# Side-chain recognition between a nanobody and the toxin RelE

The target was RelE, the toxin of a bacterial addiction module.

Target sequence: MENYKPYFAPEFLKQTEKHQHLKKILAKKVRLLCENPYANCKSELLVGELKGLRSARVTKSFRIIFTICEECRNRKFQNLVGCSNTICKEMDLKTTIFLTFGTHDMAYSKKPSIK

The binder was a nanobody (VHH) of 126 residues.

Starting sequence: EVQLQASGGGLVQAGGSLRLSCAASGRTFGVIQMAWFRQAPGKEREFVTAIRWSGSDTSYTDSVKGRFTISRDNAKNTVYLEMNSLKPEDTAVYYCATTYMNPFEVVERAEEYNYWGQGTQVTVSS

Here is the predicted structure of the unmutated complex.
């Protein structure tokens, strides 16, 4: 019953290797964010330098930074995530783009990239 | 959608070698695991090997360990299966498959693979 396809940026995958103890809860949260990336996992729009992206709660201290392709295109955040016109055109609009995850301070400290 | 084309099968004598290729085309970004499965006549499709996006995380079914090697060329969106010391029991149609849903571990269950190729026949004569 998943409405959105996932895309996992290399940085997100790198973080999954560092935090293998979270793999089961991350799998559940990824599934929920593919079912409803606007409402599930306490999805919320970010402010400041990451304005336009979203965070989702994994645990009390861990967050996923992500965006939704349709939202990114409508609000023209492609440059923020480093998505070229070619890559952006090839993604389905109903794609949840998982950019990174980590503890609250660490997840917000880096500029995210789709590459 | 992702399209997979498996190739490199054929007839080979026992003890011989083959190299299979599986090329992915279409919307290939986000493909995070590629795997080989095989199906012998009258048997269920079985897991052979898989490789994660990193290229270093691999898994092999016990009967092929030491004889088969999977590798990945991300620039070409292609995986290879080097099959050495082939046995008549390796005779099967070999299918490549891919999934984009689970980046967290190697997936060995066929039900979790989203896209499948048509397969390539490998026949090992005694």
């Amino acid at each position: 019953m998943e409405n959105y396809k996932p895309y996992f940026a290399p940085e997100f995958l790198k973080q999954t290797e560092k935090h293998q103890h979270l793999k089961k809860i991350l799998a559940k949260k990824v599934r929920l964010l593919c079912e409803n990336p606007y409402a599930n996992c306490k999805s919320e729009l970010l402010v400041g330098e990451l304005k336009g992206l979203r965070s989702a709660r994994v645990t009390k201290s861990f967050r996923i930074i992500f965006t939704i392709c349709e939202e990114c295109r409508n609000r023209k955040f492609q440059n923020l995530v480093g998505c070229s016109n070619t890559i952006c055109k090839e993604m389905d609009l109903k794609t949840t783009i998982f950019l990174t995850f980590g503890t609250h301070d660490m997840a917000y400290s880096k500029k995210p990239s789709i590459k | 959608e992702v399209q997979l084309q498996a190739s490199g099968g054929g007839l080979v004598q026992a003890g011989g070698s083959l190299r299979l290729s599986c090329a992915a085309s279409g919307r290939t970004f986000g493909v995070i695991q590629m795997a080989w499965f095989r199906q012998a006549p009258g048997k269920e499709r079985e897991f052979v090997t898989a490789i994660r996006w990193s290229g270093s995380d691999t898994s092999y079914t016990d009967s092929v360990k030491g004889r088969f090697t999977i590798s990945r060329d991300n620039a070409k969106n292609t995986v290879y299966l080097e099959m050495n010391s082939l046995k008549p029991e390796d005779t099967a149609v070999y299918y490549c498959a891919t999934t984009y849903m689970n980046p967290f571990e190697v997936v060995e269950r066929a039900e979790e693979y989203n896209y499948w190729g048509q397969g390539t026949q490998v026949t090992v004569s005694s």

Residues are numbered sequentially along each chain, without an antibody numbering scheme. All structures and outcomes were computed rather than measured, each effect resting on a prediction of the complex.

The site on RelE comprised a strand from Lys5 to Phe8, helical surface between Phe12 and Cys34, and a patch around Glu90 and Asp92. The nanobody initially covered it with all three complementarity-determining regions (CDRs). Each variant was compared with the parent sequence, the best design up to that point.

## 1. Variant I32L

Following I32L in CDR1, the modelled complex was about equally stable. The binder's Ile32 had packed against Phe8 of RelE. Leucine kept that contact and reached the target's Leu13, while the binder's Phe29 picked up Ile87. The extra hydrophobic packing brought no evident benefit, and the parent sequence was retained.

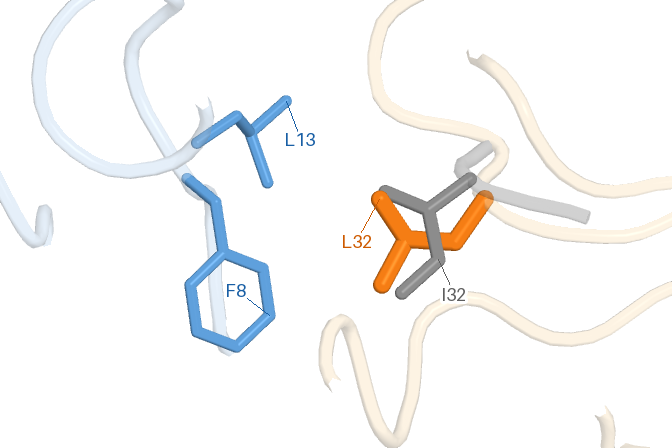
I32L beside target Phe8 and Leu13, with the old side chain gray, the new one orange and target residues blue. In every panel, a dashed line is a polar contact in that particular model; a bond that most other predictions lack is treated as absent in the text.

## 2. Variant F104I

Introducing F104I in CDR3 produced a decline in predicted binding. The binder's Phe104 had lain against RelE's Thr16, Leu26, Ala27, Val30 and Lys23, whose long stem can serve as a nonpolar wall. The variant could not be placed with confidence, but a smaller, branched side chain probably filled this pocket poorly. Phenylalanine stayed.

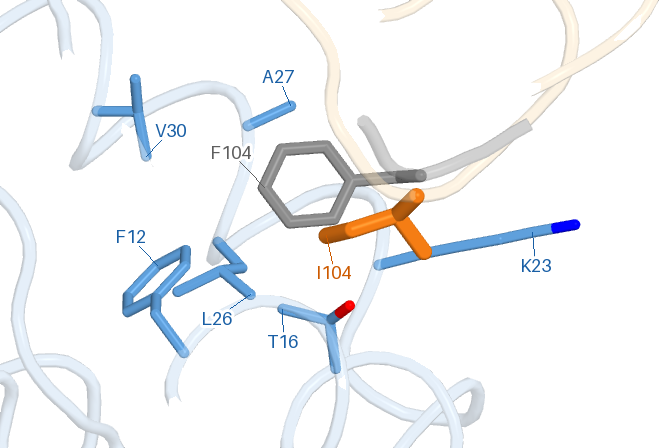
F104I with target Phe12, Thr16, Lys23, Leu26, Ala27 and Val30.

## 3. Variant F29Y, R52F

The variant combining F29Y in CDR1 with R52F in CDR2 was expected to bind about as well as the parent sequence. Phe29 had packed on RelE's Tyr7, Glu90 and Met91, of which tyrosine kept only Tyr7. Phe52 gave up the arginine's salt bridge to the target's Glu17, and the binder's Trp53 lost Leu13. These contacts appeared dispensable, although the two mutations could have offset each other. Neither was kept.

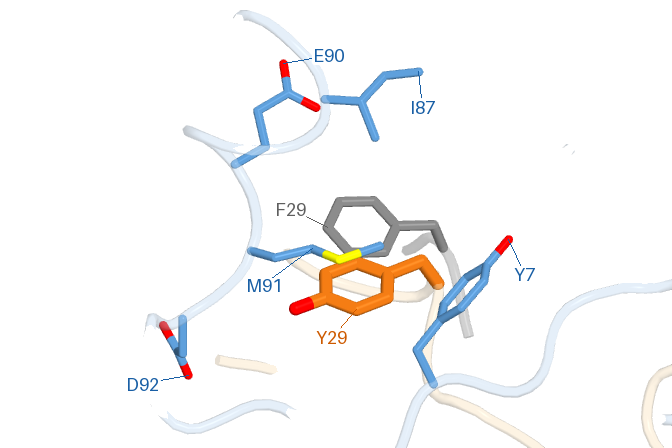
F29Y with target Tyr7, Ile87, Glu90, Met91 and Asp92.

## 4. Variant F104Y

Carrying F104Y, the nanobody was predicted to bind far less readily. Tyrosine adds only a hydroxyl to the ring that had rested by RelE's Leu26, Ala27 and Val30, yet no reliable pose emerged. The pocket may have lacked room or a hydrogen-bonding partner for that group. The mutation was discarded.

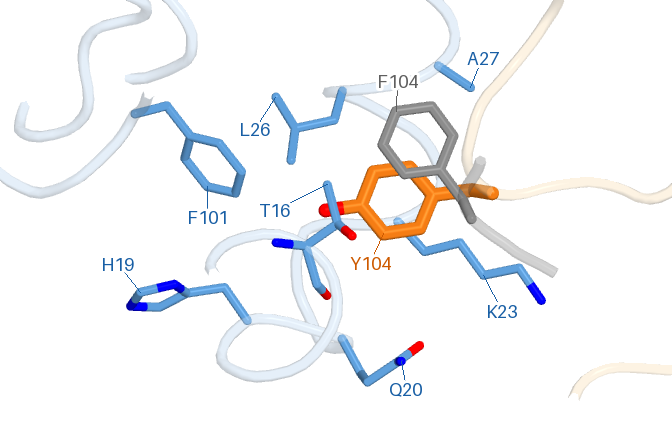
F104Y with target residues including Thr16, His19, Gln20, Lys23, Leu26 and Ala27.

## 5. Variant G30N, P103R

With G30N in CDR1 and P103R in CDR3, predicted affinity fell sharply. Gly30 had only grazed the target's Tyr7, whereas Pro103 had packed on its Phe8 and Leu13. The variant's placement was uncertain. A long, charged arginine seemed ill suited to that hydrophobic surface, but the loss could not be assigned to either mutation alone. Both were dropped.

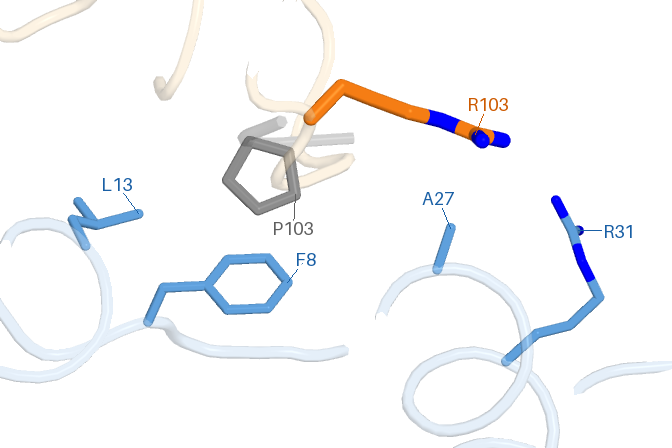
P103R, laid onto the earlier design's pose, with target Phe8, Leu13, Ala27 and Arg31.

## 6. Variant Y100R

The Y100R substitution in CDR3 reduced predicted affinity. Tyr100 had packed against Lys5 and Pro6 on the target's strand, and the arginine variant had no dependable pose. Removing a flat ring and bringing positive charge toward Lys5 could both have been costly. Tyrosine was retained.

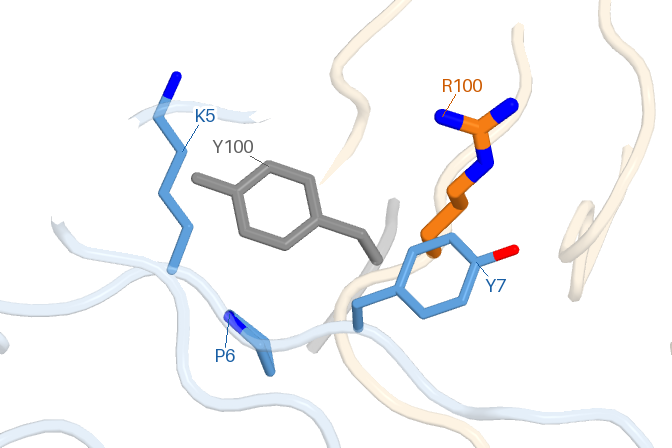
Y100R with target Lys5, Pro6 and Tyr7.

## 7. Variant R27F

Following R27F in CDR1, the computed stability of the complex was essentially unchanged. Arg27 had made only glancing contact with RelE's Glu90. Phenylalanine packed on Glu90 and Met91, and the binder's Phe29 gained the target's Ile87 and Ile114. More nonpolar contact again brought no clear advantage, and the parent sequence stood.

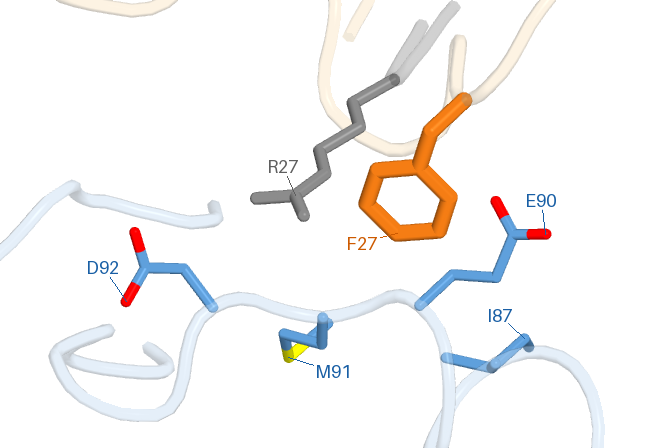
R27F with target Ile87, Glu90, Met91 and Asp92.

## 8. Variant P103W

Introducing P103W led to a decline in predicted binding. The compact proline had fitted against the target's Phe8 and Leu13, while the tryptophan variant could not be positioned confidently. Hydrophobicity alone was apparently insufficient: the indole may have been too bulky, or CDR3 may have needed proline's backbone restraint. Proline stayed.

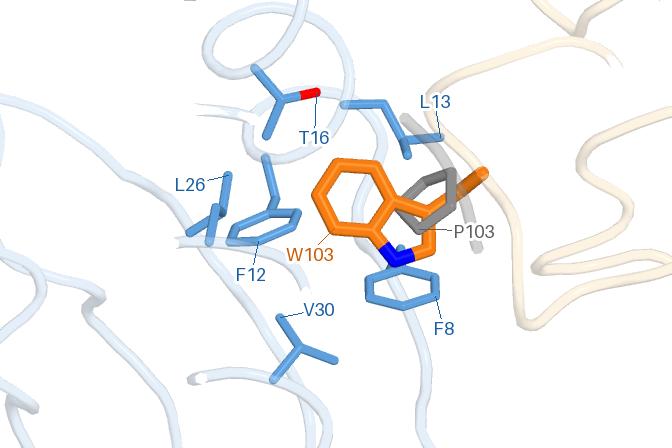
P103W with target Phe8, Phe12, Leu13, Thr16, Leu26 and Val30.

## 9. Variant P103Y, F104L

The P103Y, F104L variant was expected to bind far less tightly than the parent sequence. It replaced both the proline on RelE's Phe8 and Leu13 and the ring in the adjoining helical pocket, and yielded no trustworthy pose. The result agreed with the single mutations at these positions, though each one's share here was unknown. The pair was rejected.

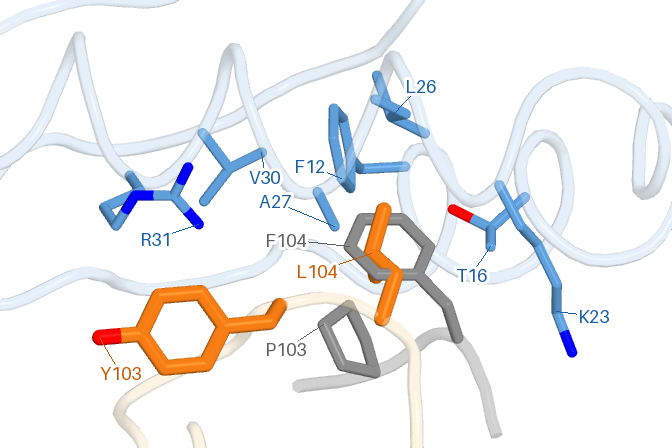
F104L and P103Y with target residues including Phe12, Thr16, Leu26, Val30 and Arg31.

## 10. Variant I32N

Bearing I32N, the nanobody was predicted to bind more readily. Isoleucine had packed on the target's Phe8, which the polar asparagine only brushed. The contacts did not explain the gain, though they suggested that position 32 needed no hydrophobic side chain. This variant became the parent sequence.

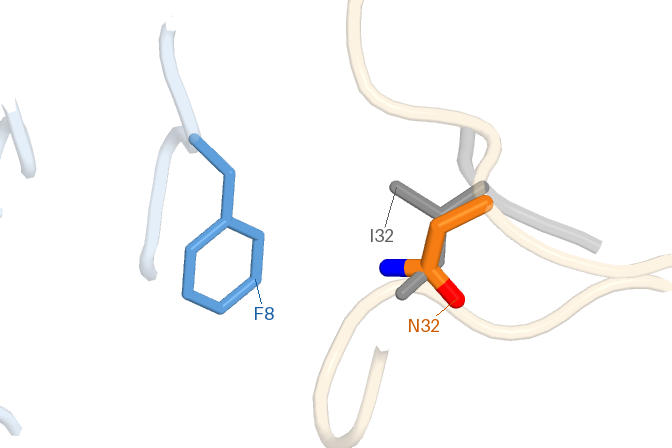
I32N with target Phe8.

## 11. Variant G30R

With G30R, predicted affinity rose. Gly30 had made no consistent contact in the parent sequence. Arginine packed along RelE's Lys5 and formed a salt bridge with its Asp92, probably helped by a chain long enough to carry its charge to the carboxylate. The binder's Asn32 also settled against Phe8, while its Phe29 lost Glu90. G30R was carried forward alongside I32N.

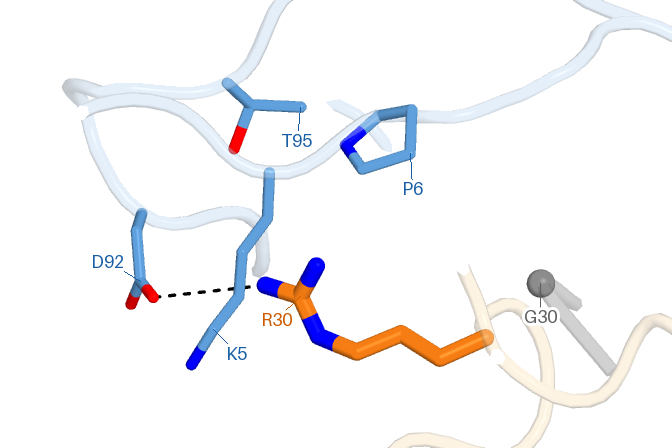
G30R with target Lys5, Pro6, Asp92 and Thr95.

## 12. Variant Y100W

The Y100W substitution lowered predicted affinity. Tryptophan packed on the same target residues as tyrosine, Lys5 and Pro6, so the contacts offered no explanation. The position may have required tyrosine's particular shape or its hydroxyl, and it was left unchanged.

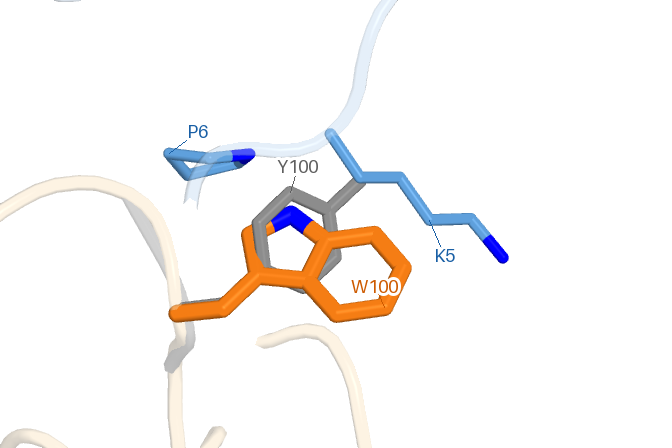
Y100W with target Lys5 and Pro6.

## 13. Variant F104W

Following F104W, the modelled complex was much less stable. Tryptophan kept RelE's Lys23, Leu26, Ala27 and Val30, reached Phe8 and made a backbone hydrogen bond with Lys23. However, it lost Phe12 and Thr16, both contacted by Phe104 in this parent sequence. The binder's Asn32 also lost Phe8, and its Met101 lost Glu2. The larger ring probably sat differently in the pocket and disturbed its neighbors. Phenylalanine was retained.

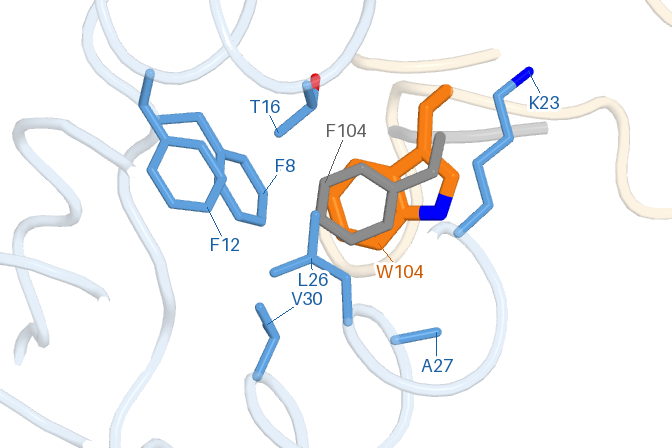
F104W with target Phe8, Phe12, Thr16, Lys23, Leu26, Ala27 and Val30.

## 14. Variant F29W, T99S

Introducing F29W in CDR1 with T99S in CDR3 improved predicted binding. Phe29 had packed on the target's Tyr7 and Met91, whereas tryptophan packed on Tyr7 and Glu90. Neither threonine nor serine at position 99 held a lasting target contact. The broader ring may have covered its patch better, or serine may have eased the conformation of CDR3, but their effects were not separated. Both entered the parent sequence.

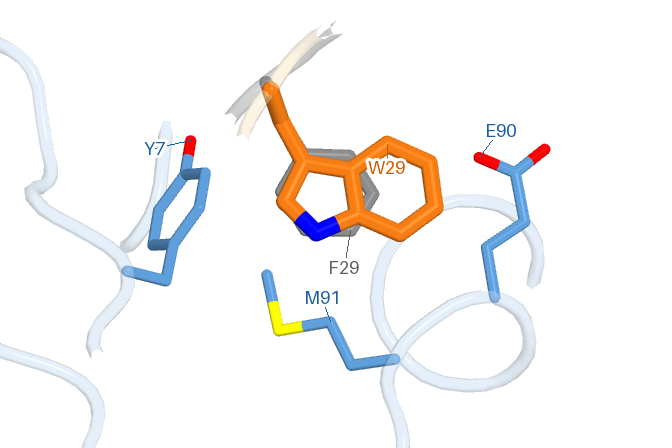
F29W with target Tyr7, Glu90 and Met91.

## 15. Variant Y100N

The Y100N variant was expected to bind far less tightly than the parent sequence. Tyrosine's packing on RelE's Lys5 and Pro6 gave way to faint contact with Pro6 and Phe8. The target's Arg31 also lost its packing with the binder's Met101 and its salt bridge with the binder's Glu112. This suggested that Tyr100 helped seat other parts of CDR3, and it was kept.

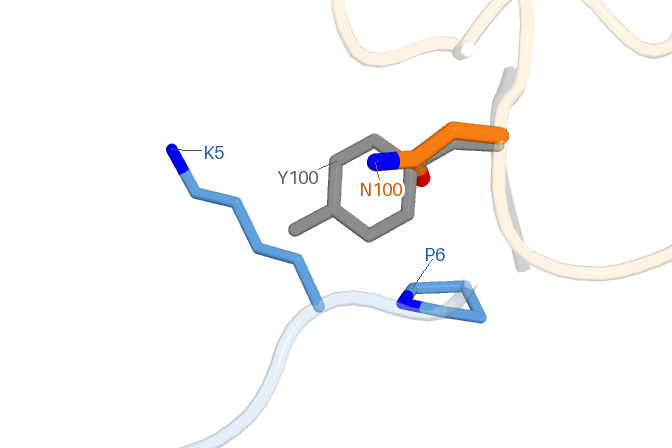
Y100N with target Lys5 and Pro6.

## 16. Variant S54T

With S54T in CDR2, the nanobody was predicted to bind much as before. Serine and threonine both merely skimmed the target's Leu13, so the added methyl group seemed to find little to pack against. The mutation was not adopted.

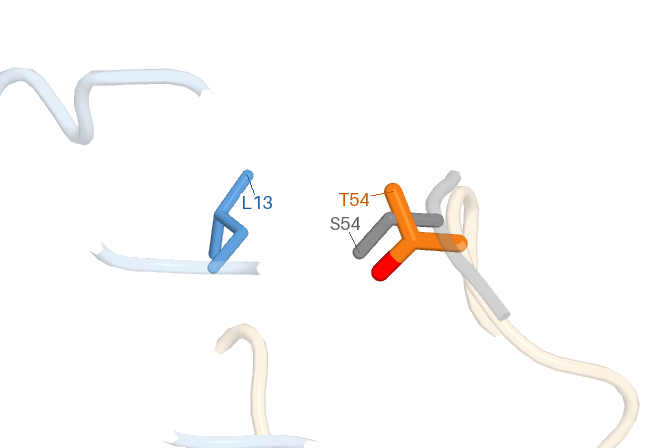
S54T with target Leu13.

## 17. Variant N32I

With N32I, which restored the original residue, predicted affinity stayed about where it was. Both side chains packed on RelE's Phe8. Asparagine's earlier advantage was thus not evident after the changes at positions 29, 30 and 99, suggesting that it depended on context. Asn32 remained.

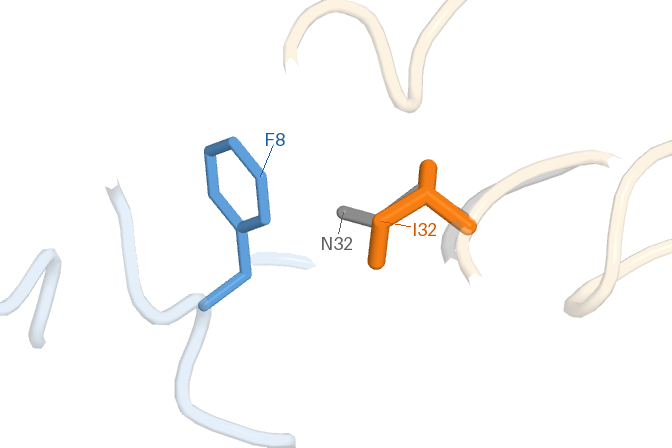
N32I with target Phe8.

## 18. Variant N32I, S54T

Together, N32I and S54T were roughly neutral with respect to predicted affinity. Ile32 maintained the contact with RelE's Phe8, and position 54 exchanged a marginal contact with Leu13 for one with Glu17. The binder's Trp29 gained Met91, and its Glu105 formed a salt bridge with Lys23. These additions brought no clear benefit, and neither mutation was kept.

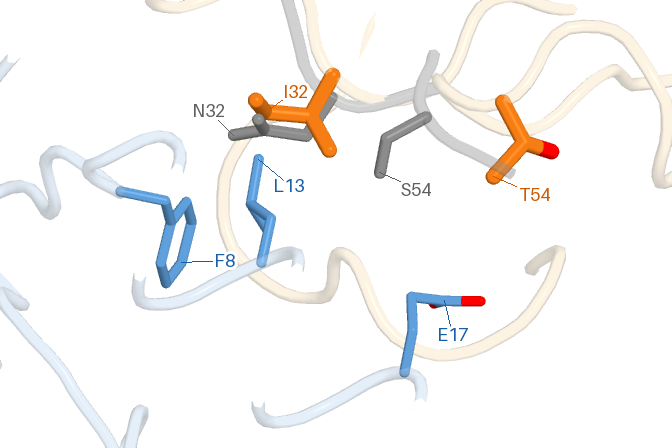
N32I and S54T with target Phe8, Leu13 and Glu17.

## The resulting design

The best design was variant 14, which differed from the start by F29W, G30R, I32N and T99S. Its predicted binding was far better than that of the starting nanobody, and its interface was modelled with confidence.

Final sequence: EVQLQASGGGLVQAGGSLRLSCAASGRTWRVNQMAWFRQAPGKEREFVTAIRWSGSDTSYTDSVKGRFTISRDNAKNTVYLEMNSLKPEDTAVYYCATSYMNPFEVVERAEEYNYWGQGTQVTVSS

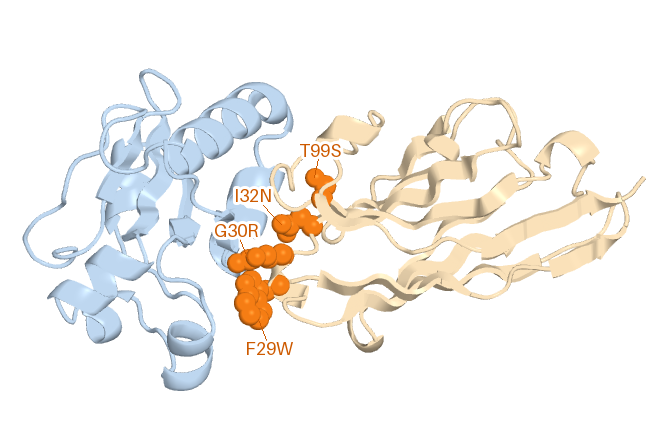
The whole final complex, with the target pale blue, the binder pale orange and side chains that differ from the start as orange spheres.

## What the predictions favored

CDR3 appeared to carry the interface. The predictions favored phenylalanine at binder position 104, in the pocket formed by RelE's Phe12, Thr16, Lys23, Leu26, Ala27 and Val30. They also favored a compact proline at 103, against Phe8 and Leu13, and tyrosine at 100, against Lys5 and Pro6. Around this core, the binder's Met101 packed on Pro6, Arg31 and Cys34, while its Glu105 and Glu112 paired with Lys24 and Arg31, respectively, although these binder residues were never varied.

CDR1 offered room for improvement. Arginine was favored at 30, where it reached the target's Asp92 despite the like charge of nearby Lys5. Position 29 accommodated aromatic rings against Tyr7, with tryptophan favored in combination with Ser99. Position 32 accepted asparagine or an aliphatic residue, and the changes tried at 27, 52 and 54 made little difference.

The predictions argued against replacing Tyr100, Pro103 or Phe104, even with other aromatic or hydrophobic residues, and against treating additional contacts as sufficient evidence of a better fit.